The target was a methyltransferase domain-containing protein from Debaryomycetaceae.

Target sequence: MTEEQAYYKKGFHKSVADTHAGRTVENSSKFTLSVLKPDFKVLDVGSGPGTITVDFAQRYLTKNGGSIIGIEPTQELIDQADAYKKEAAPELKNIKFQLGSVYKIPFDNDTFDLVHAHQVVVHLQDPILALQEMKRVTKPGGFVCVKDGDLESSIITPEKYEPLKQSRLLKAKNSNSTDIRGGRKLRERAIRAGYEPENIVSSLSYWLIGDTRASKQNWASLLKSREQHGGEVMYPNDKERDNLAREQNIELLDEWGKDVAALYAVTNFEIIYKKPFP

Starting minibinder: GPEETAKEYMKEFEEIKKKYPDADPKALALVKKILASILKVYVKMIKENRPATESELYALDVLIETALEMVGGEEYGIPLSELLLKALDLVLSN

All structures, and all effects of mutations on binding, were computed rather than measured.

## Candidate 1

Lys33Val altered helix 2 of the starting binder, which could not be placed reliably on the target. Computed binding went up sharply, and this candidate became the baseline. Valine rested against target Ala83 and Glu87, suggesting that a compact side chain fitted this helical surface better than a long, charged one.

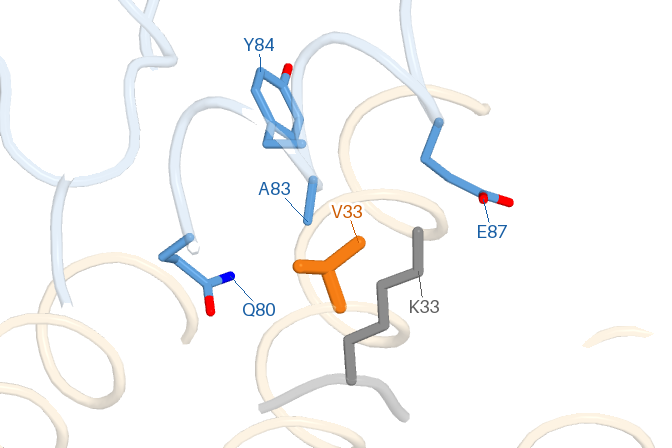
Lys33Val, with the old side chain gray, the new one orange, and target Gln80, Ala83, Tyr84 and Glu87 blue. In every panel, a dashed line is a polar contact in that particular model; the discussion ignores those that don't recur across predictions.

## Candidate 2

In helix 3, Leu68Ile changed a residue lying against target Leu222, and Glu69Gly one salt-bridged to target Arg23. The pair came out ahead in the prediction and was kept. Isoleucine reached target Asn218 as well as Leu222, while glycine only grazed Arg23 and its neighbors. Better packing or reduced crowding may have outweighed the lost bridge.

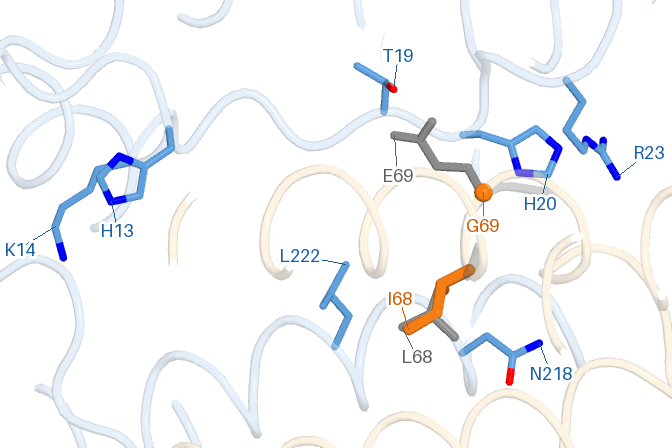
Leu68Ile and Glu69Gly near target Thr19, His20, Arg23, Asn218 and Leu222.

## Candidate 3

Ala29Tyr and Lys32Tyr lay in helix 2, where alanine had touched target Tyr84, Glu87 and Ala88, and lysine had paired with Glu87. The mutations were expected to hurt and were dropped. The tyrosines kept the same neighbors, so the missing salt bridge or the added bulk was a plausible cause.

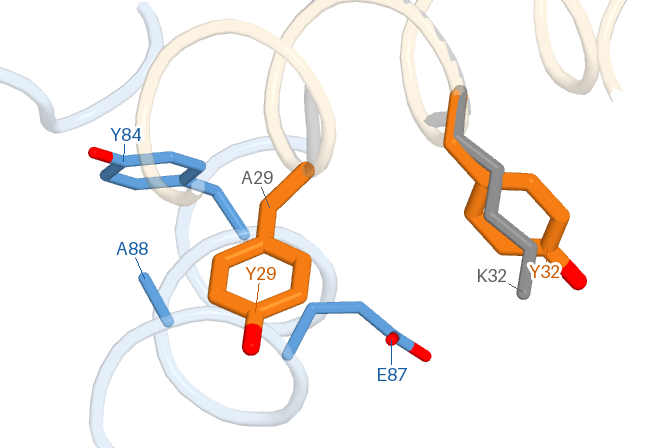
Ala29Tyr and Lys32Tyr beside target Tyr84, Glu87 and Ala88.

## Candidate 4

Glu12Lys in helix 1 and Asp24Asn in a loop replaced residues without persistent target contacts. Computed binding stayed about level, and the baseline was retained. Neither new residue engaged the target, which probably explained the indifference to charge.

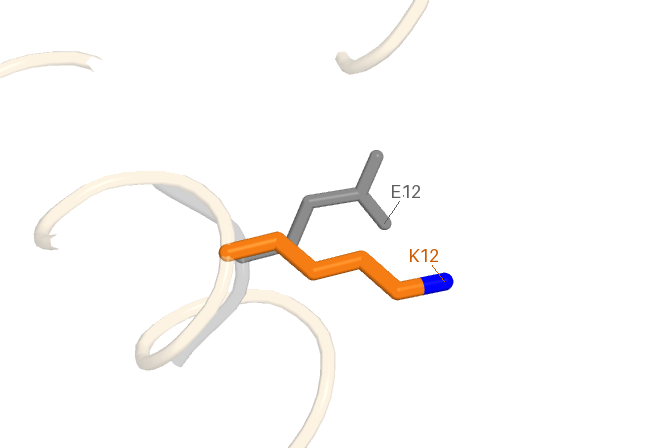
Glu12Lys, with no target residue near enough to draw.

## Candidate 5

Gly77Tyr added a ring in helix 4, where glycine had brushed target Asn218. The candidate fell behind in the prediction and was set aside. Tyrosine made equally scant contact, and although binder Val71 now met Asn218, binder Gly72 lost its backbone hydrogen bond to that residue. The ring may have disturbed a close backbone fit.

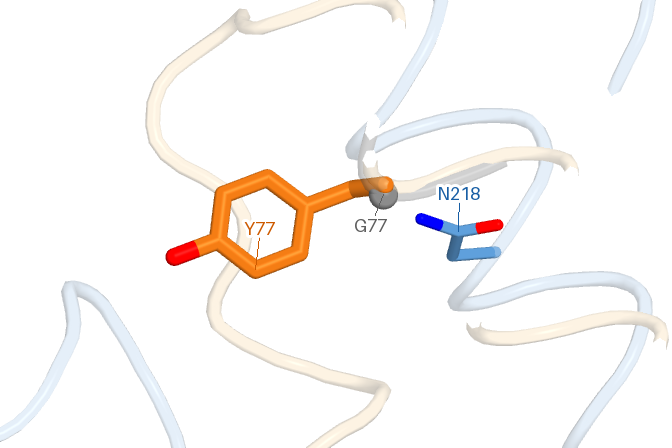
Gly77Tyr beside target Asn218.

## Candidate 6

Leu63Trp replaced a helix 3 residue touching target Pro49, Leu77 and Gln80, and Leu88Tyr a helix 4 residue skimming target Ser225. Together they were predicted to stabilize the complex, and both joined the baseline. Tryptophan lay against target Glu76, Leu77 and Gln80 and hydrogen-bonded to Gln80, which lost its bond to binder Ser37. Tyrosine settled onto Ser225. Either ring could have contributed by covering more surface.

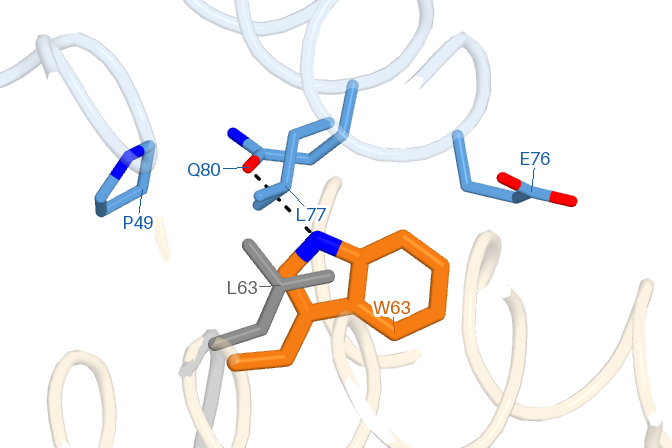
Leu63Trp among target Pro49, Glu76, Leu77 and Gln80.

## Candidate 7

Asp61Leu and Glu65Gln neutralized two helix 3 residues salt-bridged to target Arg226; the aspartate had also hydrogen-bonded to the backbone of target Lys14. Computed binding went down steeply, and the baseline stood. Leucine found no lasting partner, while glutamine hydrogen-bonded to Arg226 and touched target Leu222. A neutral hydrogen bond apparently could not replace the acidic pair's interactions.

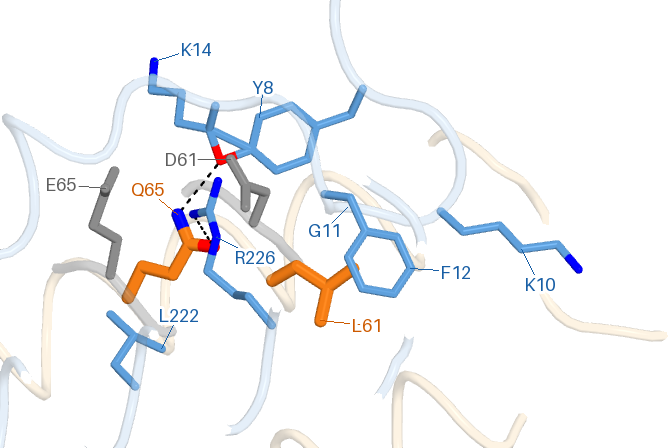
Asp61Leu and Glu65Gln near target Lys14, Leu222 and Arg226.

## Candidate 8

Tyr58Leu removed a helix 3 ring nestled against target Phe12, Thr74 and Leu77, while Gly73Phe changed a loop residue whose backbone hydrogen-bonded to target Thr212. Predicted to be damaging, the pair was discarded. Phenylalanine preserved that bond and added contacts with target His20, Ile209 and Ser215, but leucine shifted to target Tyr8 and Lys9. Vacating the tyrosine's site may have cost more than the loop gained.

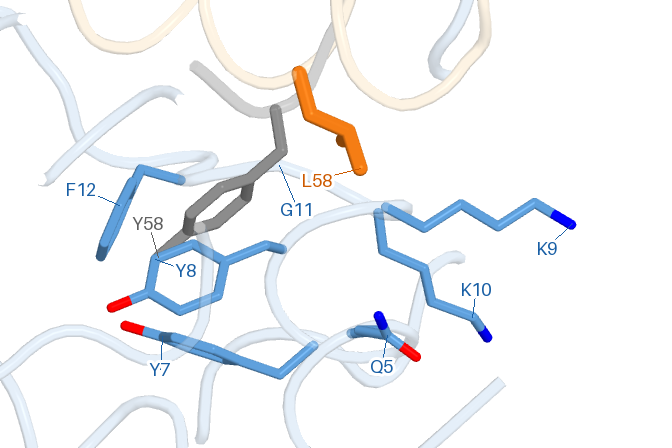
Tyr58Leu near target Tyr8, Lys9 and Phe12.

## Candidate 9

Ala36Glu affected a helix 2 position with no regular target partner, and Ala59Leu a helix 3 position against target Leu77. This candidate came out behind in the prediction and was not kept. Glutamate remained unengaged, and leucine added target Glu76, but binder Ser55 lost its hydrogen bond to Glu76, and binder Val33 and Ile34 left target Gln80. The larger residue possibly displaced its neighbors.

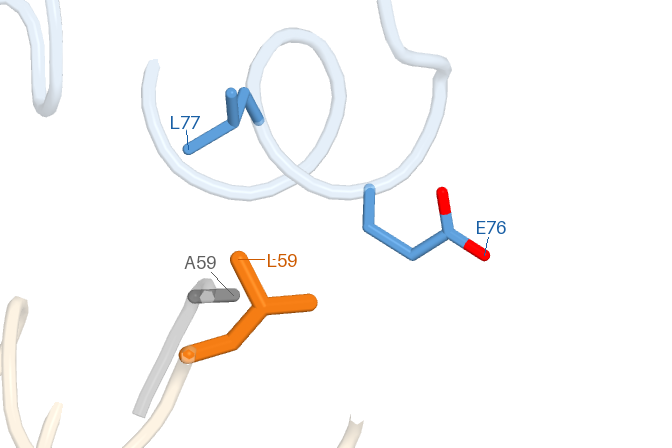
Ala59Leu beside target Glu76 and Leu77.

## Candidate 10

Ile34Val shortened a helix 2 side chain touching target Gln80, and Glu75Val replaced the helix 4 salt-bridge partner of target Arg213. Computed binding went down, leaving the baseline in place. The valines made only glancing contact with target Gln80 and Ala214, respectively. Looser packing, the lost charge pair, or both could have been responsible.

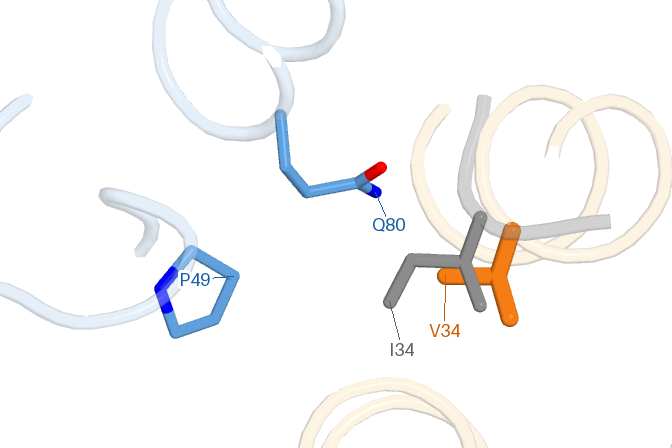
Ile34Val near target Pro49 and Gln80.

## Candidate 11

Tyr88Lys and Ser93Asp lay in helix 4, where tyrosine had leaned on target Ser225 and serine had just reached target His229. They were predicted to be tolerated, with little net change, and were not adopted. Lysine hydrogen-bonded to Ser225 and aspartate to His229, perhaps offsetting losses that included the salt bridge from binder Asp61 to target Arg226.

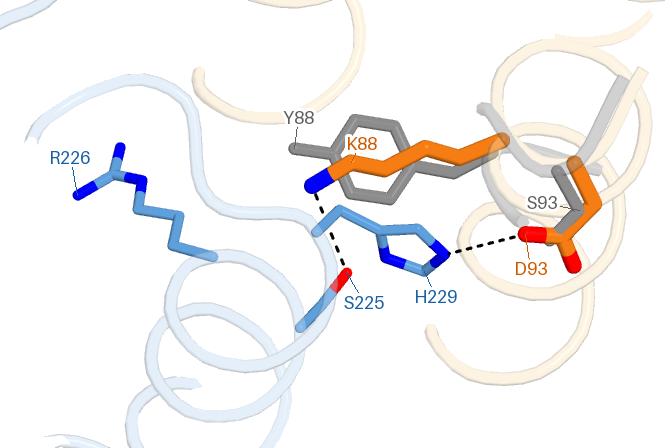
Tyr88Lys and Ser93Asp with target Ser225, Arg226 and His229.

## Candidate 12

In helix 3, Tyr58Ser removed the ring contacting target Phe12, Thr74 and Leu77, and Thr66Trp replaced a residue that touched target Pro49 and hydrogen-bonded to target Arg23. The combination was predicted to destabilize the complex and was dropped. Serine held no stable contact, while tryptophan met target Gly48, Pro49 and Leu77 but not Arg23. The new packing seemingly could not repay the losses.

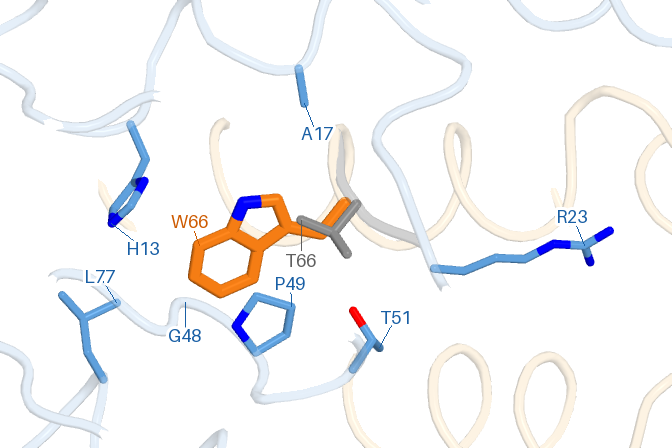
Thr66Trp among target Arg23, Gly48, Pro49 and Leu77.

## Candidate 13

Tyr58Ile and Thr66Met replaced the same ring beside target Phe12 and the same hydroxyl bonded to target Arg23. Computed binding fell, so the baseline remained. Isoleucine touched only target Lys9, and methionine only target Pro49. Hydrophobic character alone appeared insufficient, although the two positions' effects were not separated.

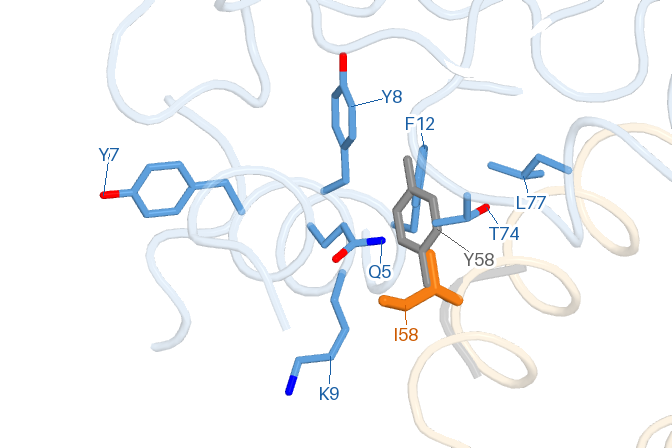
Tyr58Ile near target Lys9, Phe12, Thr74 and Leu77.

## Candidate 14

Val33Thr changed the helix 2 residue by then contacting target Gln80, Ala83, Tyr84 and Glu87, and Val62Thr a helix 3 residue against target Pro49 and Leu77. The prediction was about even, and the valines stayed. Both threonines retained much of the packing, with Thr33 hydrogen-bonding to target Gln80 and Thr62 to target Lys14. A small, branched shape probably mattered more than strict hydrophobicity.

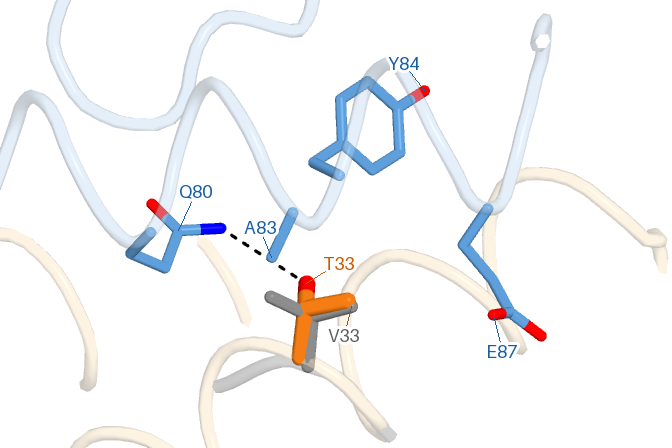
Val33Thr with target Gln80, Ala83, Tyr84 and Glu87.

## Candidate 15

Glu56Ala removed a helix 3 acid lying against the like-charged target Glu76, and Asp89Thr a helix 4 acid hydrogen-bonded to target His229. The pair was expected to hurt severely and was rejected. Alanine scarcely reached Glu76, threonine touched His229 without the hydrogen bond, and binder helix 2 lost packing against target Gln80 and Tyr84. These losses may have outweighed any relief of repulsion, though they did not clearly explain so large a drop.

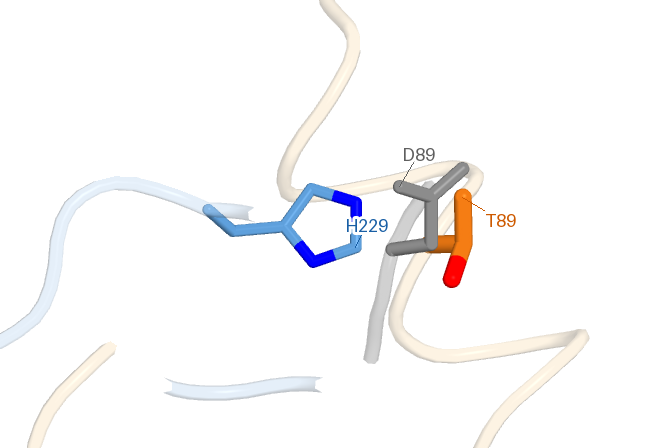
Asp89Thr beside target His229.

## The resulting design

Candidate 6 was the best overall, far ahead of the start in predicted binding and with a confidently modelled interface. It carried Lys33Val, Leu63Trp, Leu68Ile, Glu69Gly and Leu88Tyr.

Final sequence: GPEETAKEYMKEFEEIKKKYPDADPKALALVKVILASILKVYVKMIKENRPATESELYALDVWIETAIGMVGGEEYGIPLSELLLKAYDLVLSN

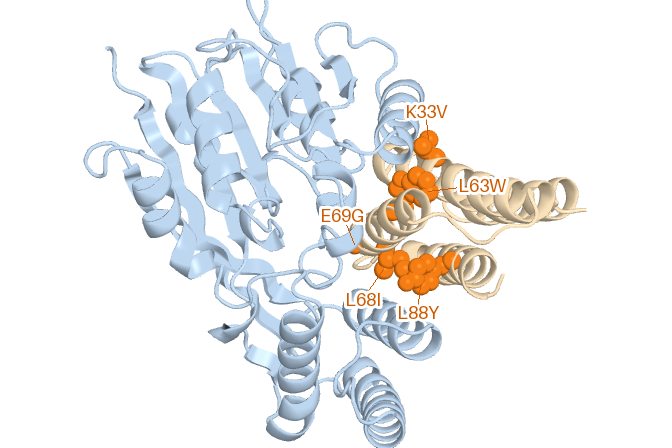
The final complex, with the target pale blue, the binder pale orange, and side chains differing from the start as orange spheres.

## What the predictions favored

On binder helix 2, the predictions favored a compact, branched residue at position 33, facing target Ala83 and Tyr84. Valine in place of lysine was the only gain traced to a single mutation, and threonine appeared tolerable.

Most other preferences were inferred from paired mutations. On helix 3, they were for aromatic Tyr58 and Trp63 around target Leu77, negative charge at positions 61 and 65 toward target Arg226, and the Thr66 hydroxyl toward target Arg23. Ile68 suited target Leu222, while Gly69 ultimately formed a backbone hydrogen bond with target Gly22. On helix 4, the favored designs kept Glu75 against target Arg213 and Asp89 against target His229, with tyrosine or lysine at position 88 reaching target Ser225.

The predictions argued against removing the acids at 61 and 65, or at 56 and 89, together. They also disfavored tyrosine at 77 and, less certainly, bulk at 29 and 59. Larger side chains were not a general remedy, since their new contacts often came at the expense of existing hydrogen bonds and packing.